The binder covers an edge of the DUF503 domain-containing protein from a candidate division Zixibacteria bacterium. This surface runs from the end of a helix through a loop into a strand, with a neighbouring strand and loop alongside. The binder is a 123-residue nanobody, numbered sequentially rather than by an antibody scheme. Every structure, gain, loss and tie described here is estimated by computation, not measured.

Target sequence: MVTVALRCRLELPGVGSLKEKRRILKSLMARLRNSFNISIAEVGDNDVLRTATLGAAVVANSSSFADQVIAKVVDRIKSEPELILADYQTELY

Starting nanobody: QVQLQESGGGLVQAGGSLRLSCAASGQTSSLYLMGWFRQAPGKEREFVALIVLSVGKAYYADSVQGRFTISRDNAETTVYLQMNSLKPEDTAVYYCAADDTGRRVLSGRADYWGQGTQVTVSS

Computed backbone of the complex, before any changes:
């Protein structure tokens, strides 16, 4: 059994309010939860208007499968029109 | 591997225009972002403009907003920077940058860099 954590730093340059930021992030996280078997939450920069940090975790029976899930999650985030994936890191446990 | 080649730099009078091009070659199908940074003598390299290749969304530094336009050629993995209303403070070496990993891109770290093209704006 392996757990892989993903930390993503996002930029939201077009956002004008924290309410708008929260709406965008809640929608993204809900869609990711619906598409992938992951735990995901905003874990940093909550009060910073145009920046956010998301944390996610994948539990799998192999690191190869967990990495594939993480890669697909990253690709989905890269396709989002309202934000930029500015940085991400993975860690195996 | 990806190689980036800038072109279009030169000398222009204040208030003039230039159009920079950056052609990407090699394994370009996975590129996420392309953009422009600039570095004036004695200063740190700074962000100018960025485009998300898959969706065409552009972002600009405050100092160039409304004057510069980044665009892309969908067929050839080429991006352009149209620079209008140029000022002497726009004088710098302009670097094309590209990113396929999404790691540290906004901190001025990209996966690939061009060699740079000089833009000089005289008063």
């Amino acid at each position: 059994m392996v757990t892989v954590a993903l930390r993503c730093r996002l930029e939201l340059p077009g956002v004008g309010s924290l309410k708008e930021k929260r709406r965008i992030l809640k929608s993204l996280m809900a869609r990711l939860r619906n598409s992938f078997n992951i735990s995901i939450a905003e874990v940093g920069d909550n009060d910073v208007l145009r920046t956010a940090t998301l944390g996610a975790a994948v539990v799998a029976n192999s690191s190869s499968f967990a990495d594939q899930v993480i890669a697909k999650v990253v690709d989905r985030i890269k396709s989002e029109p309202e934000l930029i994936l500015a940085d991400y890191q993975t860690e195996l446990y | 591997q990806v190689q980036l080649q800038e072109s279009g730099g030169g000398l222009v009078q204040a208030g003039g225009s230039l159009r920079l091009s950056c052609a990407a070659s090699g394994q370009t199908s996975s590129l996420y972002l392309m953009g422009w940074f600039r570095q004036a003598p004695g200063k740190e390299r700074e962000f100018v403009a960025l485009i998300v290749l898959s969706v065409g969304k552009a972002y600009y530094a405050d100092s160039v907003q409304g004057r510069f336009t980044i665009s892309r050629d969908n067929a050839e993995t080429t991006v352009y920077l149209q620079m209008n209303s140029l000022k002497p403070e726009d004088t710098a070496v302009y670097y094309c940058a590209a990113d396929d990993t999404g790691r540290r891109v906004l901190s001025g770290r990209a996966d690939y860099w061009g060699q740079g093209t000089q833009v000089t704006v005289s008063s």

In the starting design, which serves as the first lead, CDR1 meets target Lys78, Ile84 and Leu85, CDR2 reaches target Pro13 and Ile84, and CDR3 lies along target Ala86 to Tyr88. All edits are to the binder, and each variant is built on and compared with the current lead.

The first variant is Y32H/Y59N. Binder Tyr32 in CDR1 rests against target Lys78 and Leu85 and hydrogen-bonds to the Leu85 backbone, while binder Tyr59 in CDR2 covers target Pro13 and Ile84. The variant ranks worse. It cannot be placed reliably on the target. Smaller, more polar side chains may cover these largely nonpolar surfaces poorly, though either edit could be responsible.

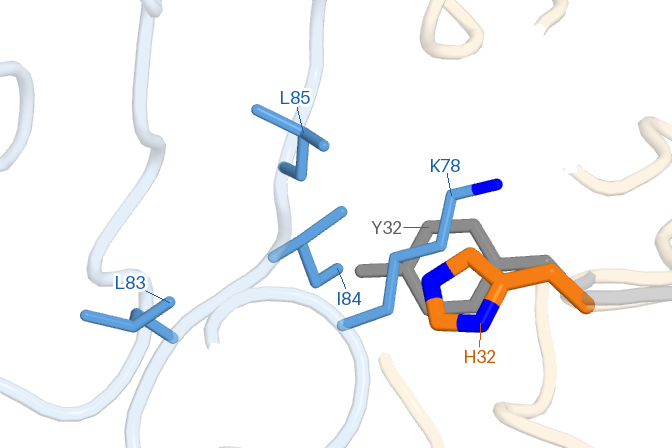
Y32H overlaid on the earlier pose near target Lys78 and Leu85, with the old side chain gray, the new one orange and target residues blue. Each close-up shows one of several predicted models, with close polar atoms joined by dashes; only those that persist from model to model count as bonds in the text.

L33M/D100S changes CDR1 Leu33, which contacts target Ile84, and CDR3 Asp100, whose backbone hydrogen-bonds to target Lys78. Predicted binding is reduced. No dependable pose emerges, so the cost of losing the branched leucine cannot be separated from that of losing the acid.

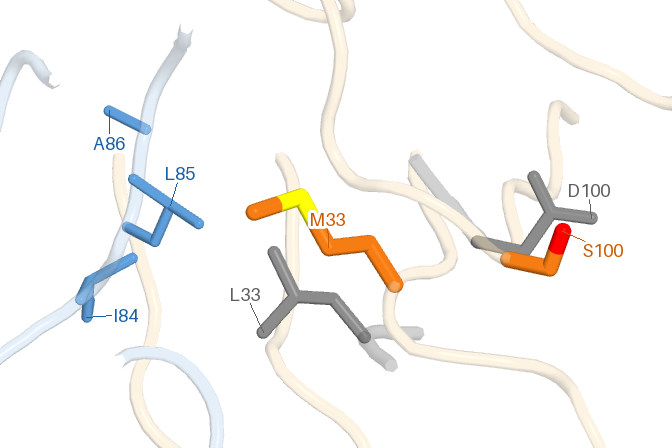
L33M/D100S with target Ile84, Leu85 and Ala86.

V55T/K57R alters CDR2, where Val55 only grazes target Ser79 and Lys57 only grazes target Pro81. The modelled interface improves greatly, and this becomes the current lead. Binder Thr55 settles against target Ser79 and Pro81, while binder Arg57 lies on target Pro13 and Ile84 and hydrogen-bonds to the Pro81 backbone. Arginine plausibly suits this loop by combining a nonpolar stem with a tip that donates hydrogen bonds, but the credit belongs to the pair.

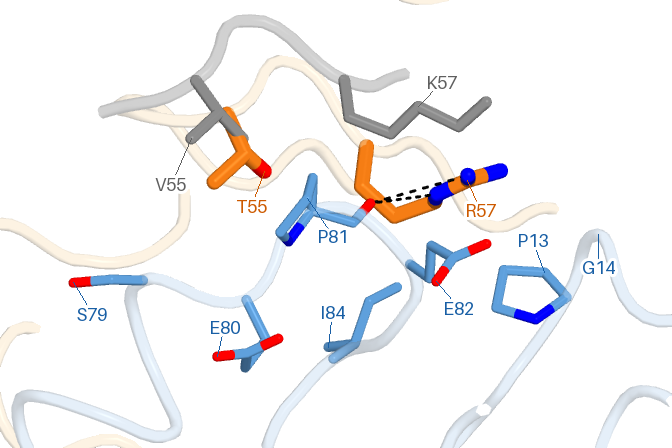
V55T/K57R with target Pro13, Ser79, Pro81 and Ile84.

R103Y replaces the CDR3 arginine that leans on target Tyr88. This variant is predicted to bind much more weakly. Its placement is uncertain, and a rigid ring may be unable to follow the face of the target tyrosine as a flexible, cationic side chain can.

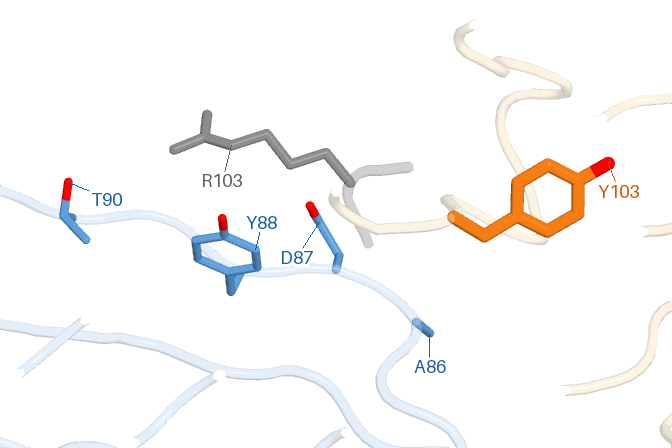
R103Y overlaid on the earlier pose near target Asp87 and Tyr88.

In V52A/G102Y, CDR2 Val52 starts out touching target Ile84, and CDR3 Gly102 skims target Lys78 and Leu85 to Tyr88. The calculation disfavors the pair. Binder Ala52 makes no lasting contact, and Tyr102 meets target Tyr88 while binder Arg103 loses it. Binder Tyr59 also leaves target Ile84, although binder Ser54 gains a hydrogen bond to the target Lys78 backbone and Arg57 reaches target Glu82. The new ring seems to displace an existing contact while Ile84 loses cover.

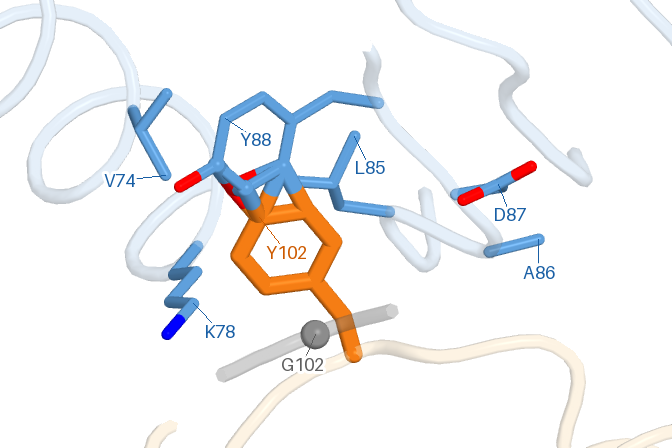
G102Y with target Lys78, Asp87 and Tyr88.

Y32V/R103Y edits the binder tyrosine on target Lys78 and Leu85 together with the arginine on target Tyr88. It ranks far worse, with no trustworthy pose. Since R103Y is damaging alone, this says little about valine at position 32.

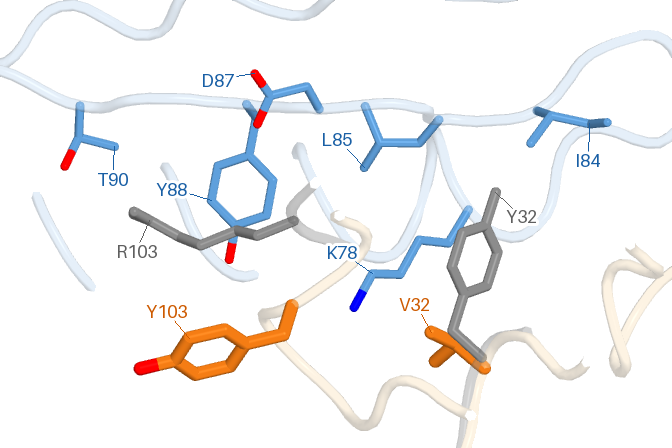
Y32V/R103Y overlaid on the earlier pose near target Lys78, Leu85 and Tyr88.

Y32D/T55S again replaces binder Tyr32, at target Lys78 and Leu85, and takes a methyl from binder Thr55, at target Ser79 and Pro81. Predicted binding is sharply reduced. The model finds no settled arrangement. Aspartate could in principle pair with the lysine, but both edits remove nonpolar surface, which may matter more.

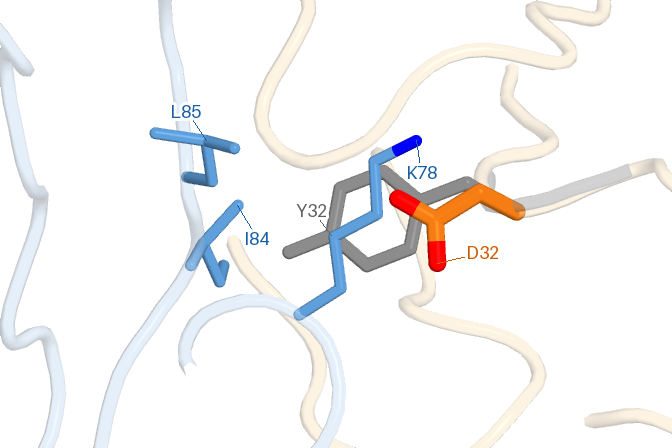
Y32D overlaid on the earlier pose near target Lys78, Ile84 and Leu85.

D100E adds a methylene to the CDR3 acid whose backbone bonds to target Lys78. The variant is predicted to bind much more tightly and takes over as the current lead. Binder Glu100 keeps that bond, and the gains appear further along the loop. The backbone of binder Arg104 hydrogen-bonds to target Asp87, and binder Val105 both touches target Ala86 and bonds to it, backbone to backbone. The effect is probably indirect, with glutamate letting CDR3 align better with the target strand.

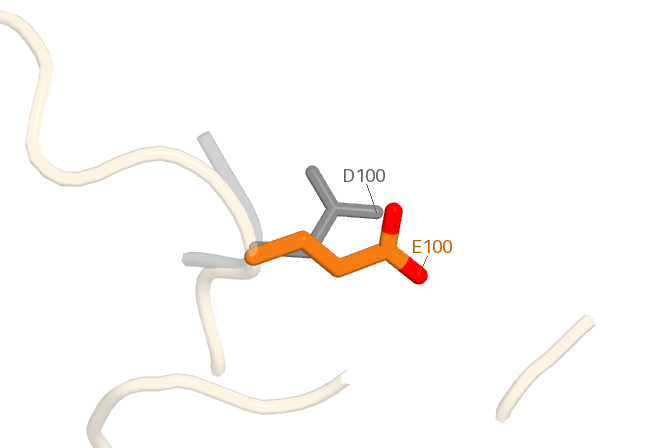
D100E, with no target residue near enough to be drawn.

Y32S/L106M changes binder Tyr32, against target Lys78 and Leu85, and CDR3 Leu106, against target Glu11 and Ala86. The calculation strongly disfavors it and yields no reliable complex. Serine lacks the ring and reach of tyrosine, though the more flexible methionine could also contribute.

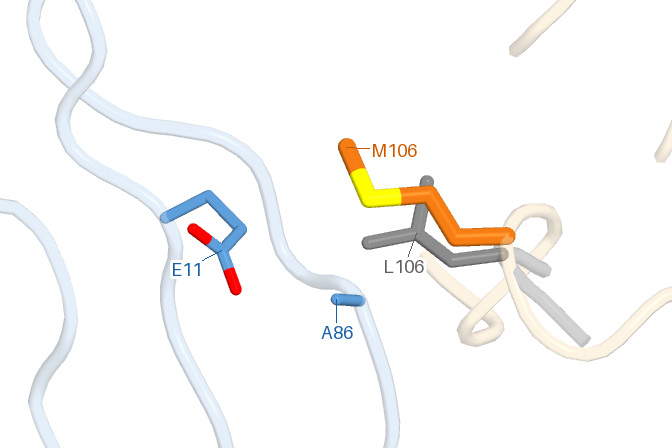
L106M overlaid on the earlier pose near target Glu11 and Ala86.

T55P/R57I revisits binder Thr55, now touching target Pro81, and Arg57, which bonds to the Pro81 backbone and covers target Pro13 and Ile84. The modelled interface deteriorates markedly. Binder Pro55 retains its contact, and Ile57 touches target Pro13 and Pro81 to Ile84, but the hydrogen bond is gone. Binder Tyr59, Thr101 and Val105 also lose interactions with target Pro13, Lys78 and Ala86, respectively. Broader nonpolar contact apparently does not compensate for these losses.

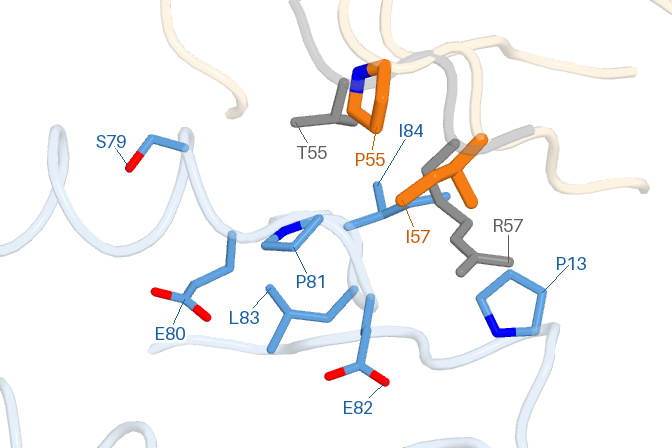
T55P/R57I with target Pro13, Pro81, Glu82 and Ile84.

L50Y substitutes a CDR2 leucine that abuts target Ile84. Predicted binding falls steeply. The nanobody has no well-defined position, perhaps because the ring crowds the other binder side chains gathered around that isoleucine.

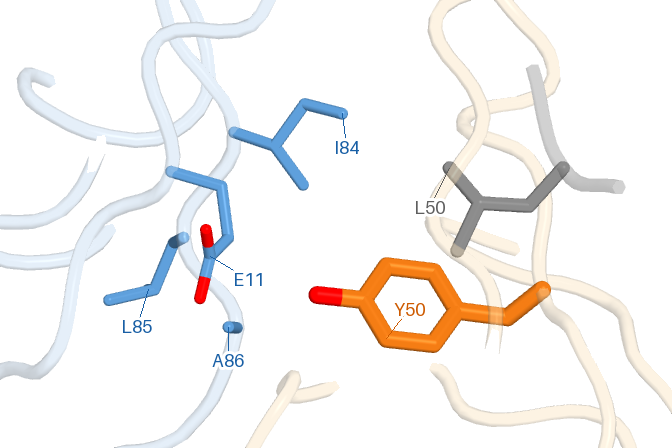
L50Y with target Glu11, Ile84 and Ala86.

R104Y changes a CDR3 residue whose main chain hydrogen-bonds to the target Ala86 backbone and to target Asp87. The variant ranks much worse. Binder Tyr104 only brushes these residues, and the backbone bonds from binder Thr101, Gly102 and Val105 to target Lys78, Asp87 and Ala86, respectively, disappear. The ring seems to push the loop out of alignment with the strand.

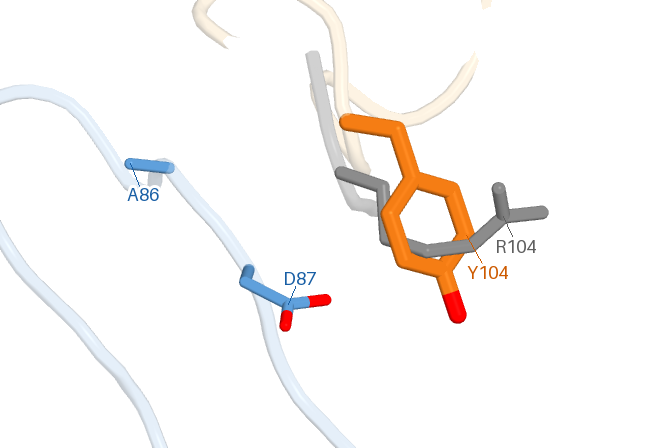
R104Y with target Ala86 and Asp87.

G102N adds a side chain where binder Gly102 pairs its backbone with that of target Asp87. Much weaker binding is predicted. No convincing pose is found, suggesting that this close approach depends on the small size or backbone freedom of glycine.

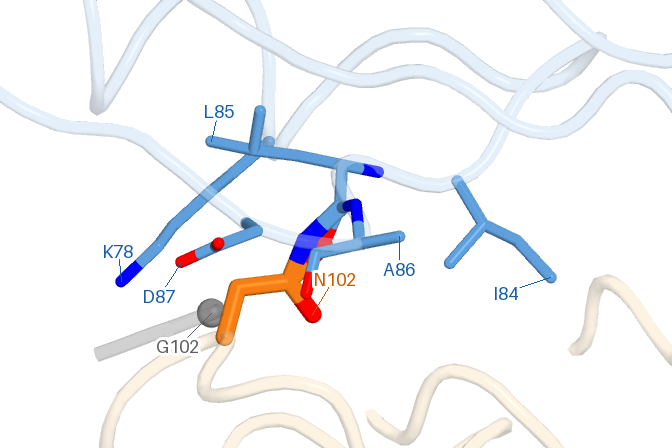
G102N with target Lys78, Ala86 and Asp87.

R57Y/G102K replaces both that glycine, paired with target Asp87, and binder Arg57, which engages target Pro13, Pro81 and Ile84. The pair is heavily disfavored by the calculation, and its contacts cannot be assigned with confidence. Losing glycine may be explanation enough, leaving the effect of Tyr57 unresolved.

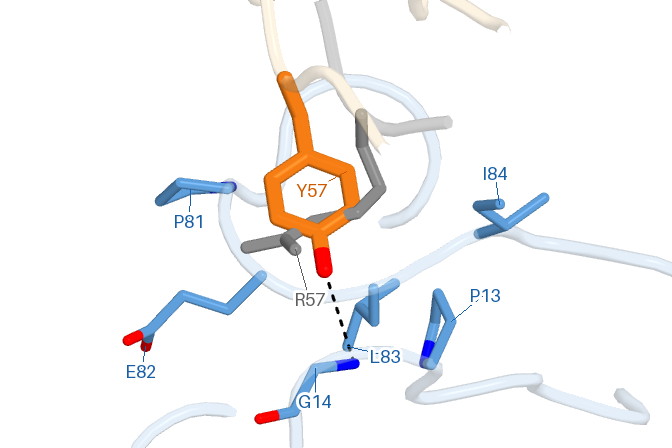
R57Y with target Pro13, Pro81 and Ile84.

R57F/G102P tests the same binder positions, facing the target Pro81 loop and Asp87. Predicted binding is greatly reduced, again without a credible pose. Phenylalanine cannot donate arginine's side-chain hydrogen bond, and proline lacks a backbone NH and restricts the loop, so either could be at fault.

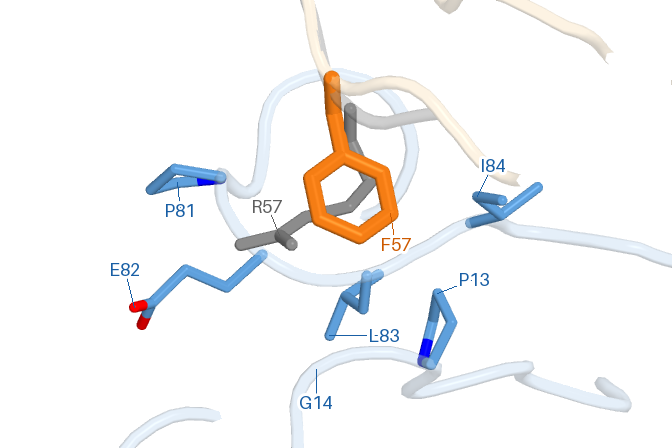
R57F with target Pro13, Pro81 and Ile84.

Y59I/S107E changes binder Tyr59, which now contacts target Glu11, Pro13 and Ile84, and CDR3 Ser107, which has no persistent partner. The variant ranks better and becomes the current lead. Binder Ile59 keeps the same partners, so an aromatic ring appears unnecessary there. However, binder Leu50 loses target Ile84, and binder Glu107 sits near the like charge of target Asp87. The contacts do not explain the gain, and neither edit is tested alone.

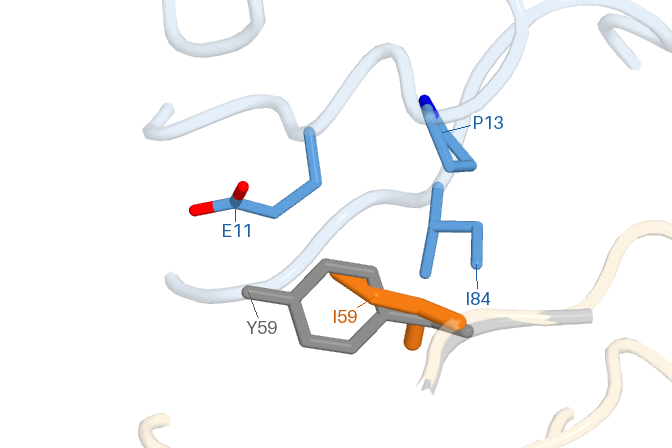
Y59I with target Glu11, Pro13 and Ile84.

R104A shortens the binder arginine whose backbone bonds to target Ala86 and Asp87. Predicted binding is essentially unchanged, and the current lead is kept. Binder Ala104 preserves these bonds, while binder Glu107 trades its proximity to target Asp87 for a salt bridge with target Arg9. Together with R104Y, this suggests that position 104 works through its main chain, which alanine leaves in place and tyrosine disturbs.

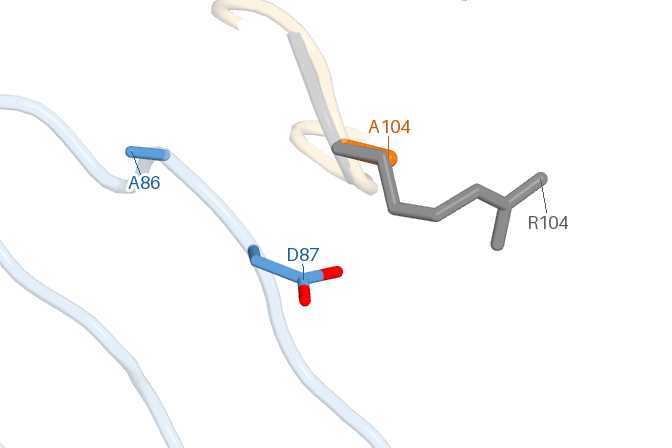
R104A with target Ala86 and Asp87.

T55Q/R57Y edits binder Thr55, on target Pro81, and Arg57, on target Pro13, Pro81 and Ile84. It ranks far worse and cannot be positioned with any certainty. Binder Gly102 is intact this time, so the CDR2 changes suffice, possibly because a longer residue at 55 and a ring at 57 fit the target loop poorly.

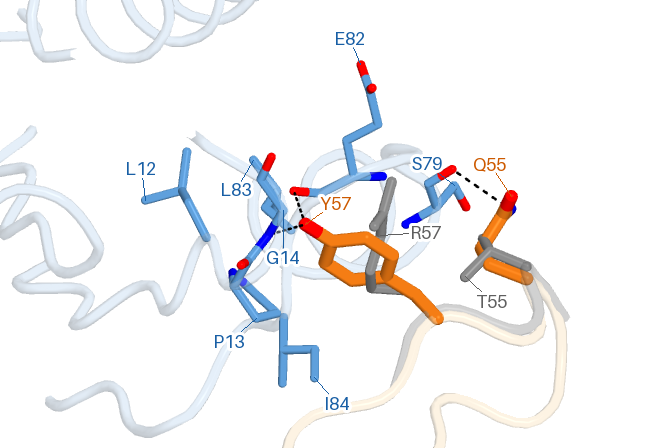
T55Q/R57Y with target Pro13, Ser79 and Ile84.

T55G removes the binder side chain resting on target Pro81. The modelled interface deteriorates severely. Binder Gly55 holds no stable contact, and although Arg57 gains target Glu82, binder Thr101 loses its bond to target Lys78 and binder Arg104 and Val105 lose theirs to target Ala86. The small threonine contact may help set the orientation of the whole nanobody, or glycine may loosen CDR2.

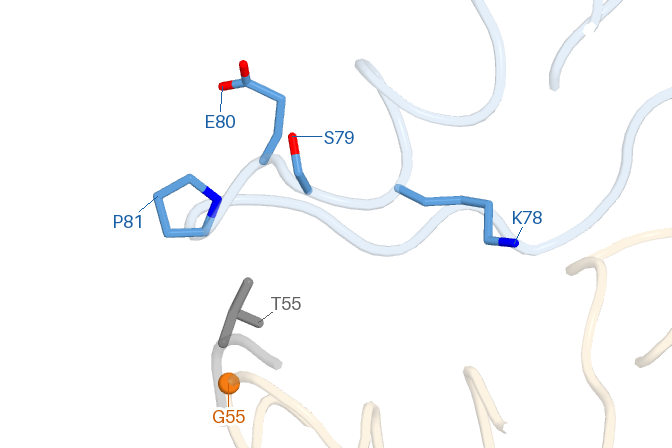
T55G with target Ser79, Glu80 and Pro81.

The best design overall carries V55T/K57R/Y59I/D100E/S107E. It ranks far better than the start, and its interface is predicted with confidence.

Final nanobody: QVQLQESGGGLVQAGGSLRLSCAASGQTSSLYLMGWFRQAPGKEREFVALIVLSTGRAIYADSVQGRFTISRDNAETTVYLQMNSLKPEDTAVYYCAADETGRRVLEGRADYWGQGTQVTVSS

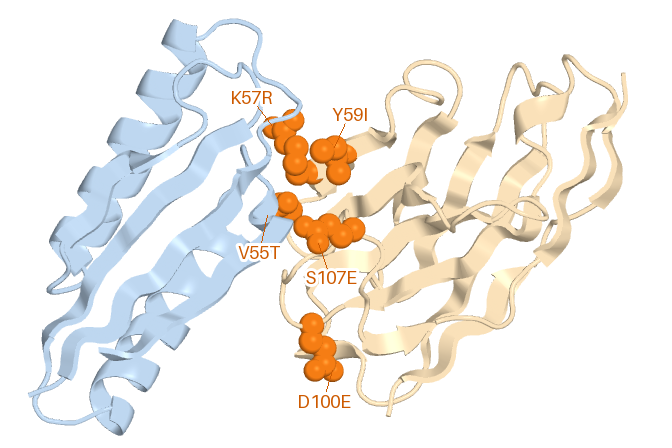
The final complex, with the target pale blue, the binder pale orange and the side chains that differ from the start as orange spheres.

The predictions favor a binder that lays its CDR3 backbone along target Ala86 and Asp87 and holds the adjacent loop with CDR2. In CDR3, they prefer glutamate to aspartate at 100, glycine at 102, and arginine at 103 against target Tyr88. Position 104 accepts arginine or alanine, while binder Val105 and Leu106 supply nonpolar cover for target Ala86. The value of Glu107 remains uncertain.

In CDR2, the favored combination is a compact threonine at 55 against target Pro81, arginine at 57 bonding to that residue's backbone, and aliphatic side chains at 52 and 59 around target Ile84. In CDR1, tyrosine at 32 offers both a ring and a hydrogen bond at target Lys78 and Leu85. Every variant replacing binder Tyr32 or Arg57 ranks lower, although each also carries another edit. The clearest things to avoid, each disfavored on its own, are tyrosine at binder position 50, 103 or 104, asparagine at 102 and glycine at 55.